The target is a cyclophilin-like fold protein from Staphylococcaceae.

Target sequence: MSKVTFTIDSITFSANIFDNVTSQYLLEKLPLSITMHDLNNNEKYHDFNDAFPTNMQEIKHIHKGDIMLYQDSYLVIFYKSFTTTFSYTPVGTITHPDSLDVLNSISDVDITIKSLS

Starting minibinder sequence: EVIEFAKEKGFKKGEFPRPLPEKEDYLEDFLNNLPGEDEEAQLVVKDENGEYILFLLDKEQIKEIKEFLKSQ

In silico complex, binder last:
């Protein structure tokens, strides 16, 4: 797994990125500064408008801290746990997901993503 | 009938980046993979015009929809 950081304001979150083609496509874009929007009070998303390689899976159960690709261009960070019927391509996980509670009730956030190594 | 129940009970409509995946068994999939007692859930239904509606359910609403579907 590769390690990256997500920085929101002055708060930094560590994440482990899986070893798959979808995730490697994301890593090739780093460093990134993007705006992520809130959807449904359980996720933040960004549309790259650039098609990633995908391997969509029926996840069933989303866990707080999951990082996924929705369809072929939407990077998603989930900050709540819930059951879903949608398919996603797994990208990675936030190492300490409890720290994501700061995302509750916030609409747009600016996020900087950097590789750690 | 699921849509009318959801409206009557005030289930929140959610949004998804478009387009929604084409899938005909959302309701059956929901029923076969019912959420646990402490989970929230997403329920997708197709309306009479063929449009998909996403409902966001808290744990109490999951109980309500489970009872409704058993009575059908």
């Amino acid at each position: 797994m590769s390690k990256v950081t997500f920085t929101i304001d002055s708060i930094t979150f560590s994440a482990n990125i899986f070893d798959n083609v979808t995730s490697q496509y994301l890593l090739e874009k780093l460093p990134l500064s993007i705006t992520m929007h809130d959807l449904n009070n359980n996720e933040k998303y960004h549309d790259f408008n650039d098609a990633f390689p995908t391997n969509m899976q029926e996840i069933k159960h989303i866990h707080k801290g999951d990082i996924m690709l929705y369809q072929d261009s939407y990077l998603v960070i989930f900050y709540k746990s819930f059951t879903t019927t949608f398919s996603y391509t797994p990208v990675g996980t936030i190492t300490h997901p409890d720290s994501l509670d700061v995302l509750n009730s916030i609409s747009d956030v600016d996020i900087t993503i950097k590789s750690l190594s | 009938e699921v849509i009318e129940f959801a409206k009557e009970k005030g289930f929140k409509k959610g949004e998804f980046p478009r387009p929604l995946p084409e899938k005909e068994d959302y309701l059956e999939d929901f029923l076969n993979n019912l959420p646990g007692e402490d989970e929230e859930a997403q329920l997708v239904v197709k309306d009479e015009n063929g449009e998909y509606i996403l409902f966001l359910l808290d744990k109490e609403q999951i109980k309500e929809i489970k009872e409704f579907l058993k009575s059908q």

All structures and effects described here are a model's predictions, unverified by experiment.

## Variant 1

If the binder is edited by Pro21Leu/Ala41Ser, it is predicted to bind about as strongly as before. Leu21 gives up the loop proline's packing on target Phe86, while the hydroxyl of Ser41 adds a hydrogen bond to the backbone of target Thr83. Losses and gains may cancel. The starting design remains the incumbent, the best design so far, which is replaced only by a variant that beats it.

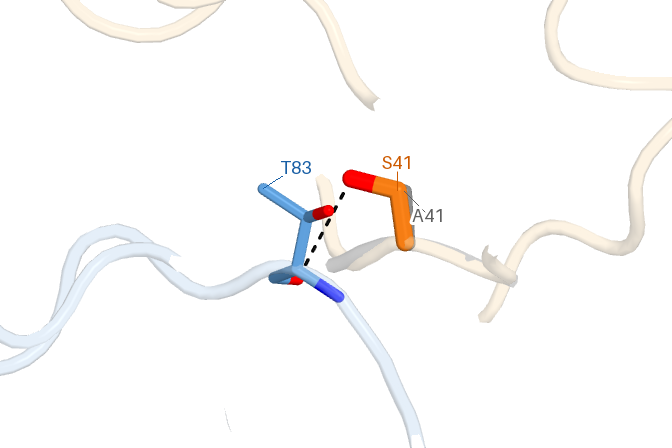
Ala41Ser beside target Thr83, with the old side chain gray, the new one orange and target residues blue. The close-ups each come from a single predicted structure, whose polar contacts are dashed; the text follows the consensus of the predictions, so the two can differ.

## Variant 2

The predicted interaction with the target suffers in the Glu15Lys/Glu40Asp/Leu56Ala variant. Originally, the backbones of binder Glu15 and Glu40 hydrogen-bond to target Asn40 and Thr83 respectively, and binder Leu56 packs on target Asn40. Alanine may be too short for that packing, but the model cannot place this variant reliably, so the cause is uncertain.

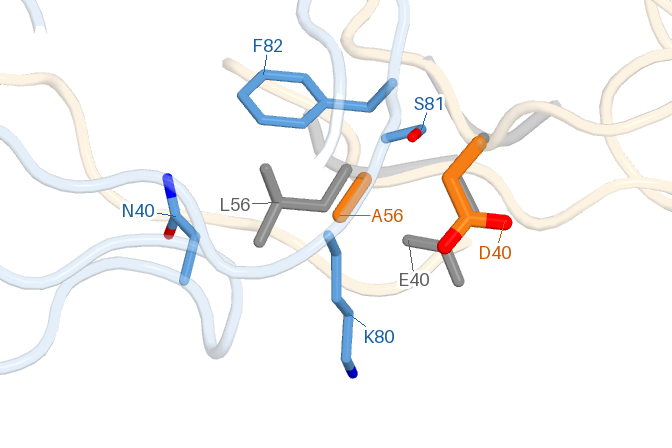
Glu40Asp and Leu56Ala with target Asn40, Lys80, Ser81 and Phe82.

## Variant 3

The interface of Pro19Asp/Asp29Arg/Glu39Arg is likely worse than the incumbent's. Binder Asp29 sits near target Glu58, a pairing of like charges that arginine could relieve. However, the variant also replaces Pro19, which contacts target Gln71, and Glu39, which hydrogen-bonds to target His61 and Thr83. No dependable binding mode emerges to separate these effects.

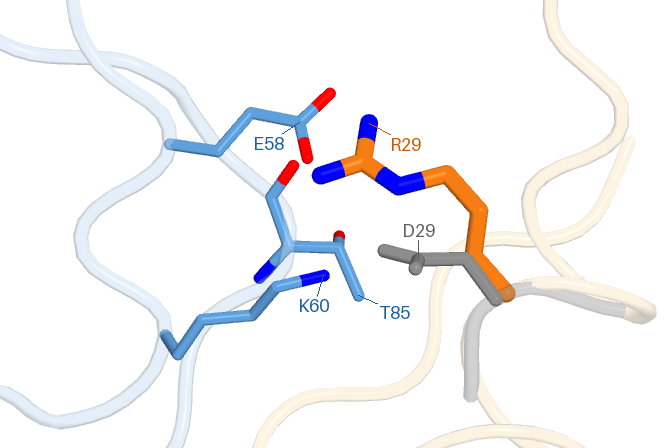
Asp29Arg, laid onto the earlier design's pose, with target Glu58, Lys60 and Thr85.

## Variant 4

The Phe16Leu/Asp29Ala variant is predicted to be a much stronger binder than the incumbent. Ala29, in the second helix, removes the negative charge near target Glu58 and packs on target Thr85. Nearby, binder Asn33 gains a hydrogen bond to the backbone of target Thr84. Leu16 only grazes target Leu39 and Phe86, where phenylalanine packed on Phe86, so relief of repulsion seems the likelier explanation. Both mutations enter the incumbent.

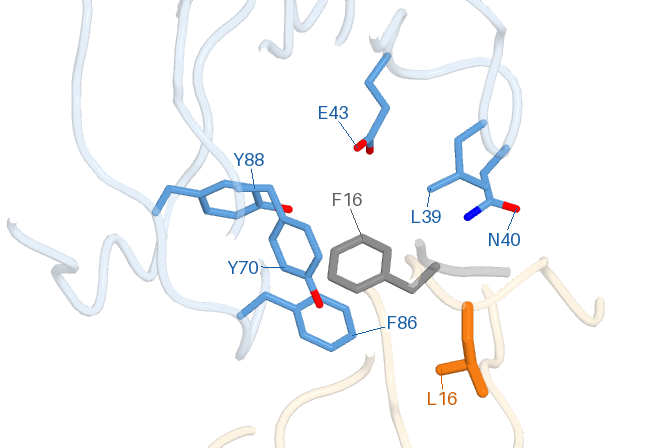
Phe16Leu with target Leu39, Asn40, Tyr70 and Phe86.

## Variant 5

With Leu20Ala/Glu40Arg/Leu54His, the binder is expected to hold the target far less strongly. In the incumbent, Leu20 packs on target Phe86, Glu40 pairs its backbone with target Thr83, and Leu54 brushes target Asn40. Trading two leucines for a tiny and a polar side chain could thin the hydrophobic packing, but the variant's placement is too uncertain to tell.

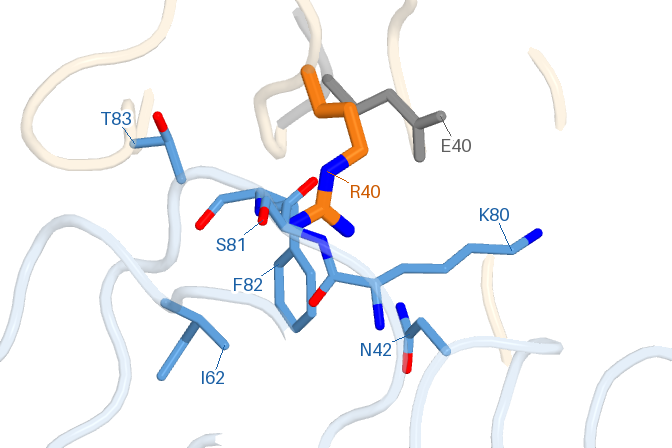
Glu40Arg, laid onto the earlier design's pose, with target Asn42, Lys80, Phe82 and Thr83.

## Variant 6

The modelled interaction suffers with Leu16Phe/Arg18Lys. The restored Phe16 makes only slight contact with target Phe86. Lys18 loses the backbone hydrogen bond that Arg18 made to target Tyr74, and its neighbours Pro17 and Pro19 lose contacts with target Phe86 and Tyr70 respectively. The whole binder loop may be seated less well.

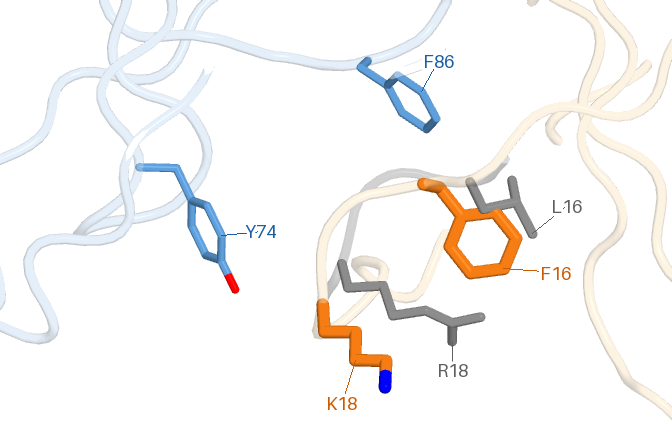
Arg18Lys and Leu16Phe with target Tyr74 and Phe86.

## Variant 7

Glu15Asp/Pro17Leu/Arg18Gln/Leu27Ile likely forms a better interface than the incumbent. Pro17 rested on target Tyr70 and Phe86, whereas Leu17 reaches target Leu39, Tyr45, Tyr70 and Tyr74. A branched hydrocarbon suits this largely aromatic patch and plausibly drives the gain. Asp15 keeps the backbone bond to target Asn40, Gln18 loses the one to target Tyr74, and Ile27 makes no lasting contact. All four mutations are carried forward.

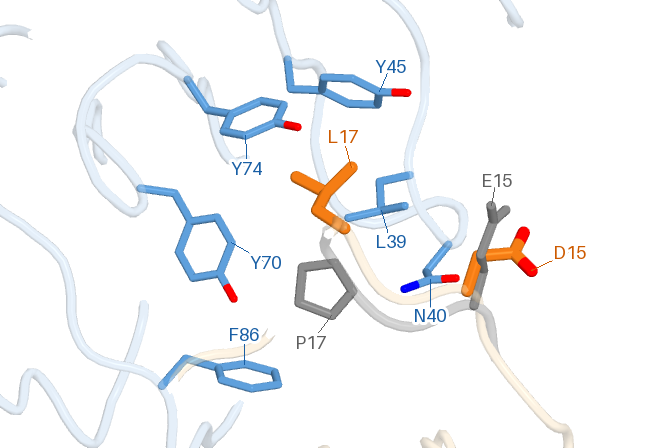
Pro17Leu and Glu15Asp with target Leu39, Asn40, Tyr45, Tyr70 and Tyr74.

## Variant 8

The Pro21Ala/Phe30Pro/Leu34Val/Glu40Tyr variant is predicted to be a far weaker binder. Tyr40 keeps the backbone pairing with target Thr83 and adds packing on target Phe82, but the other new residues make no persistent contact. Proline lacks the amide hydrogen that a helix needs, so Pro30 may distort the second helix. That would fit the loss of binder Asn33's packing on target Lys60 and Lys23's salt bridge to target Glu58.

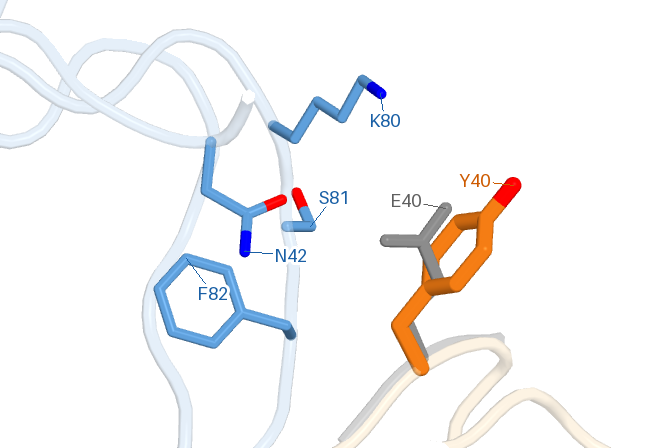
Glu40Tyr with target Asn42, Lys80, Ser81 and Phe82.

## Variant 9

If the binder is edited by Val44Ile/Ile62Val, it is expected to bind less strongly. Ile44, in the first strand, packs on target Phe86 just as valine did, and position 62 in the third helix stays clear of the target. The contacts do not explain the decline.

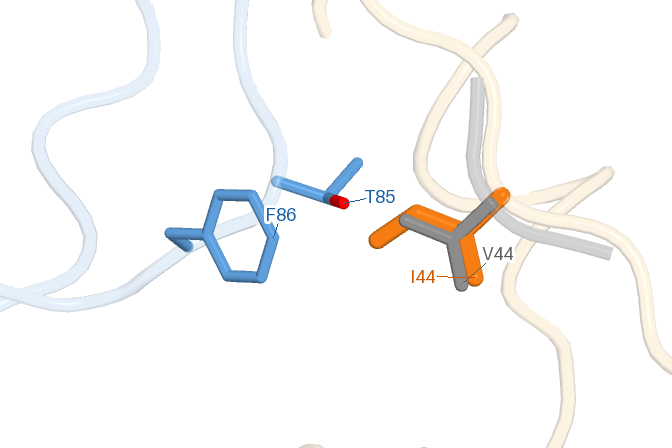
Val44Ile with target Thr85 and Phe86.

## Variant 10

The predicted interaction suffers greatly with Leu17Tyr/Ala41Glu. Tyr17 retains leucine's packing partners and adds a hydrogen bond to target Glu43. Glu41 packs on target Thr83, which alanine only brushed, while binder Asn33 shifts from target Lys60 to Thr83. The bulkier ring or the new charge may fit poorly, so extra contacts need not mean a better design.

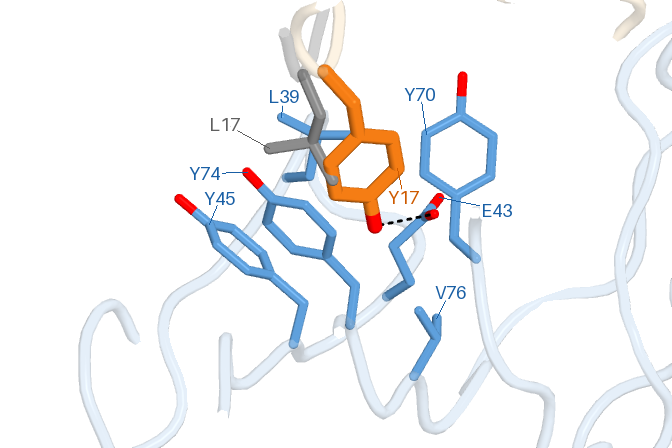
Leu17Tyr with target Leu39, Glu43, Tyr45, Tyr70 and Tyr74.

## Variant 11

The interface of Leu17Asn/Ala29Arg is likely far worse than the incumbent's. Asn17 still meets target Leu39 and Tyr45 but loses Tyr70 and Tyr74, suggesting that a small polar amide covers this patch poorly. Arg29 forms a salt bridge with target Glu58 and a hydrogen bond to the backbone of target Thr85. Binder Lys23 loses its own bridge to Glu58, however, so one ion pair merely replaces another.

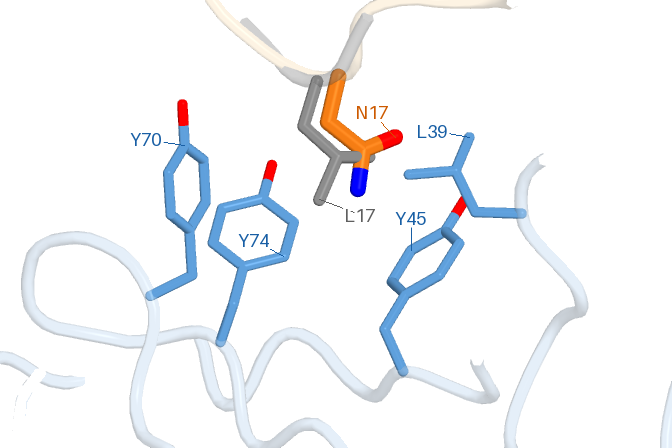
Leu17Asn with target Leu39, Tyr45, Tyr70 and Tyr74.

## Variant 12

The Pro19Glu/Ala41Gly variant is computed to be a much weaker binder. Glu19 loses proline's backbone hydrogen bond to target Gln71, while Gly41, like alanine, skims target Phe82 and Thr83. Both mutations make the backbone more flexible, which may outweigh binder Gln18's new contacts with target Gln71 and Tyr74.

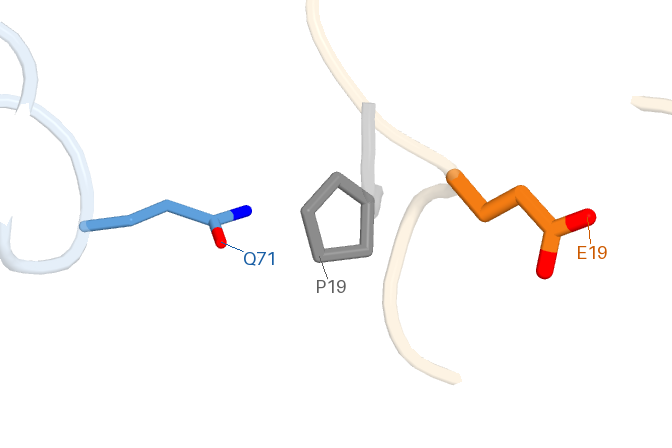
Pro19Glu beside target Gln71.

## Variant 13

With Leu16Phe/Gly36Lys/Ile62Val, the binder is predicted to bind more strongly. Phe16 touches target Phe86 more lightly than leucine did, and neither Lys36 nor Val62 engages the target. The new contacts come from binder Glu39, which hydrogen-bonds to target His61 and the Thr83 backbone and packs on target Phe82. Replacing the flexible Gly36 might settle this loop, though no variant isolates that effect. All three mutations join the incumbent.

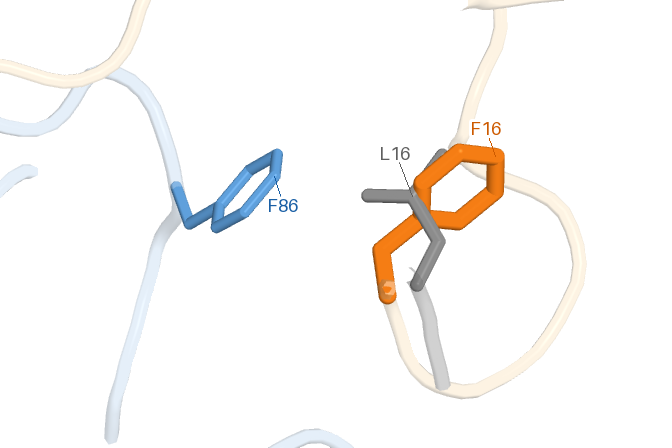
Leu16Phe beside target Phe86.

## Variant 14

The interaction between the target and Phe16Leu/Glu39Val suffers in the model. Leu16 regains packing on target Phe86, but Val39 cannot reproduce glutamate's hydrogen bonds to target His61 and Thr83 or its packing on target Phe82. Binder Asn33 also loses its bond to target Thr84. This site appears to need a longer, polar side chain.

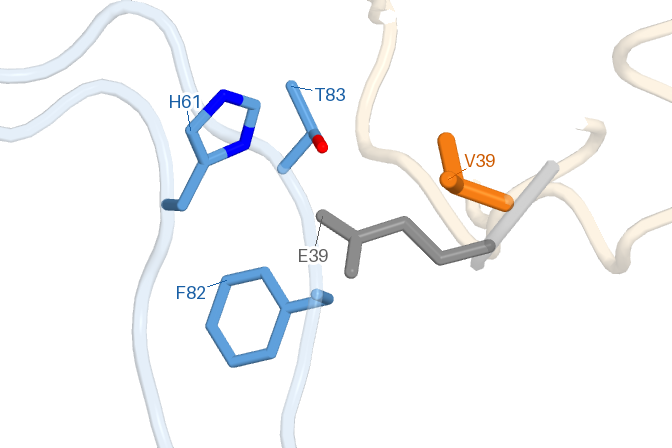
Glu39Val with target His61, Phe82 and Thr83.

## Variant 15

Glu40Arg/Leu56Phe likely makes a worse interface than the incumbent. Arg40 keeps the backbone pairing with target Thr83 and adds a hydrogen bond to target Asn42. Phe56, in the second strand, extends leucine's packing from target Asn40 to Asn42 and Phe82. Binder Ala41 loses its packing on target Thr83, but the contacts otherwise leave the decline unexplained.

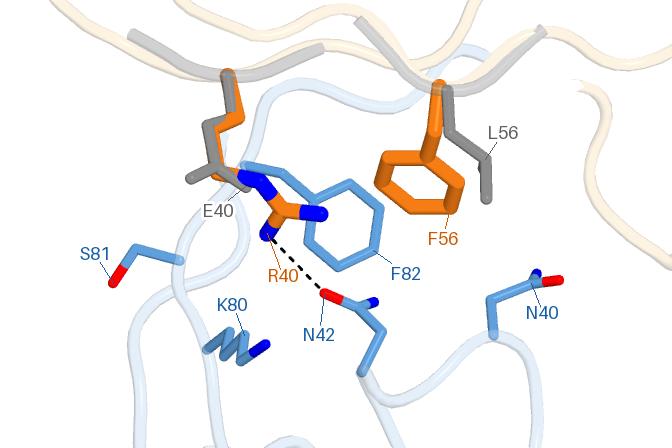
Glu40Arg and Leu56Phe with target Asn40, Asn42, Lys80 and Phe82.

## Variant 16

The Phe30Gly/Ala41Gln/Leu56Met variant is expected to be a far weaker binder. Gln41 and Met56 preserve packing on target Thr83 and Asn40 respectively, and position 30 still only brushes target Thr85. Yet binder Ala29, Leu34 and Glu39 lose contacts with target Thr85, Thr83 and His61, in that order. Glycine may loosen the second helix and the following loop, again hinting at a structural role for Phe30.

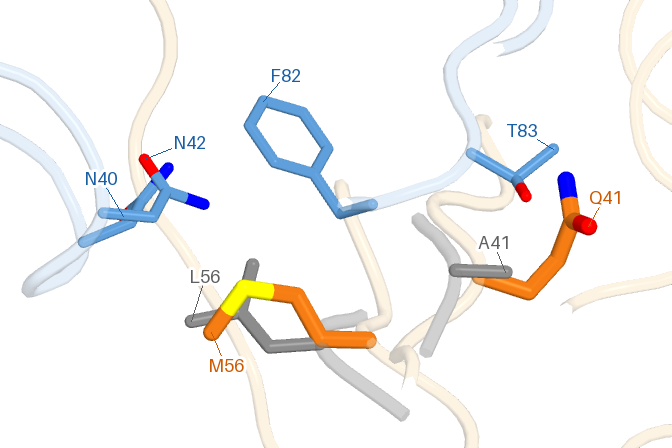
Ala41Gln and Leu56Met with target Asn40, Asn42, Phe82 and Thr83.

## Variant 17

If the binder is edited by Gln18Phe/Gln42Phe, it is predicted to bind far less strongly. Gln18 packed on target Gln71 and Tyr74 and hydrogen-bonded to the latter, whereas Phe18 hardly reaches Tyr74. Phe42 keeps the backbone pairing with target Thr83 and spreads from target Phe82 onto Asn42 and Phe86. The lost polar contact, or crowding by the ring at 42, could be responsible.

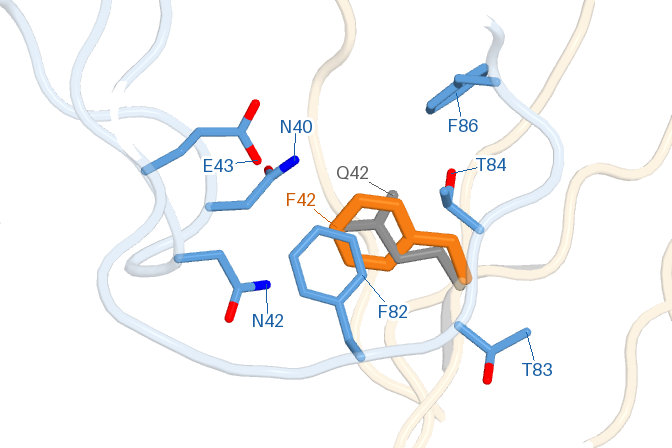
Gln42Phe with target Asn42, Phe82, Thr83 and Phe86.

## Variant 18

The computed interaction suffers greatly with Ala29Lys/Asn33Asp/Glu40Asp/Ala41Phe. Lys29 and Asp33 form salt bridges with target Glu58 and Lys60 respectively, while Asp40 and Phe41 keep their contacts with target Thr83. However, Asn33's hydrogen bonds to target His61 and Thr84 disappear, and binder Leu34 and Glu39 lose contacts with Thr83. Asparagine can donate a side-chain hydrogen bond to a backbone carbonyl and aspartate cannot, which may matter more than the ion pairs.

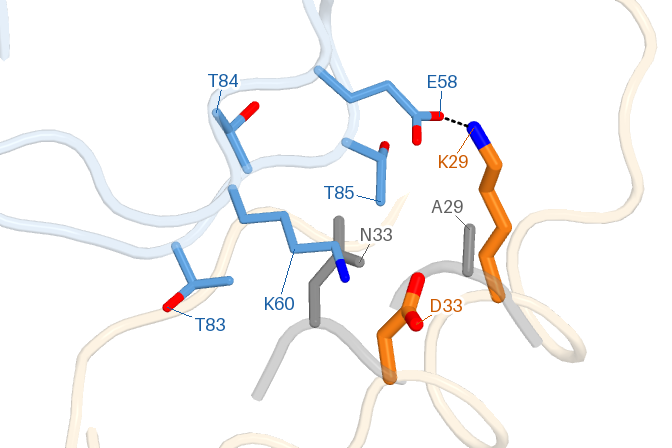
Asn33Asp and Ala29Lys with target Glu58, Lys60, Thr84 and Thr85.

## Variant 19

The interface of Leu20Val/Leu54Met is likely better than the incumbent's. The shorter Val20 withdraws from target Phe86, while flexible Met54, in the second strand, packs on the ring that Leu54 only grazed. Binder Phe16 and Pro21 now pack there too, and Gln18 gains a backbone hydrogen bond to target Tyr74. The pair may allow a snugger fit around Phe86, and both are kept.

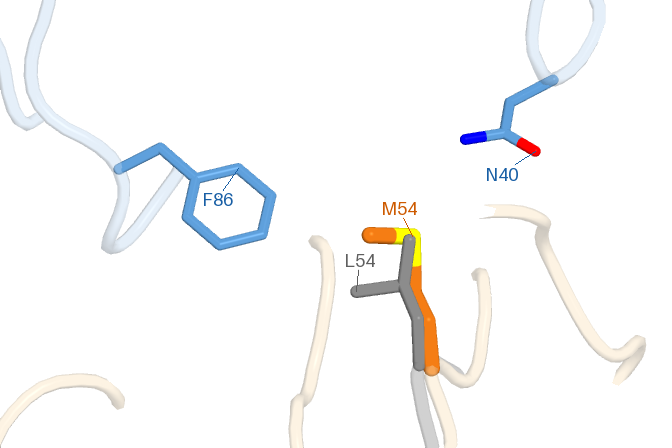
Leu54Met with target Asn40 and Phe86.

## The final design

Variant 19 is the best design overall, with a confidently modelled interface and far better predicted binding than the start. Its net mutations are Glu15Asp/Pro17Leu/Arg18Gln/Leu20Val/Leu27Ile/Asp29Ala/Gly36Lys/Leu54Met/Ile62Val.

Final sequence: EVIEFAKEKGFKKGDFLQPVPEKEDYIEAFLNNLPKEDEEAQLVVKDENGEYIMFLLDKEQVKEIKEFLKSQ

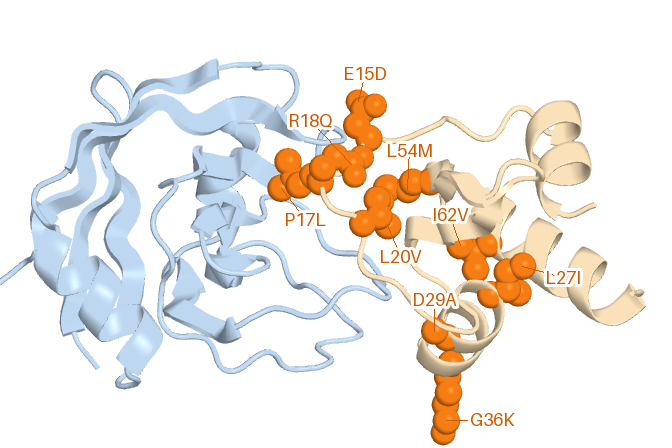
The final complex, with the target pale blue, the binder pale orange and side chains that differ from the start as orange spheres.

## What this target wants

Every variant combines mutations, so preferences at single positions are inferences. The predictions favor two hydrophobic anchors. Binder Leu17 covers target Leu39, Tyr45, Tyr70 and Tyr74, while binder Phe16, Pro21, Tyr26, Val44 and Met54 gather around target Phe86.

They also favor a polar network along the target's loops. The backbones of binder Glu40 and Gln42 pair with target Thr83, binder Glu39 bonds to target His61 and Thr83, and binder Asn33 bonds to target His61 and Thr84. Elsewhere, the backbones of binder Asp15, Gln18 and Pro19 hold target Asn40, Tyr74 and Gln71 respectively, with binder Leu56 also resting on Asn40.

Small side chains are favored at binder position 41 and at 29, where neutral alanine sits against target Thr85 near Glu58. The predictions argue against a negative charge at 29, tyrosine or asparagine at 17, proline or glycine at 30, and giving up Pro19, Asn33 or Glu39. Added bulk and new salt bridges repeatedly appear in variants predicted to bind less well, so an extra contact is best judged by what the rest of the interface loses with it.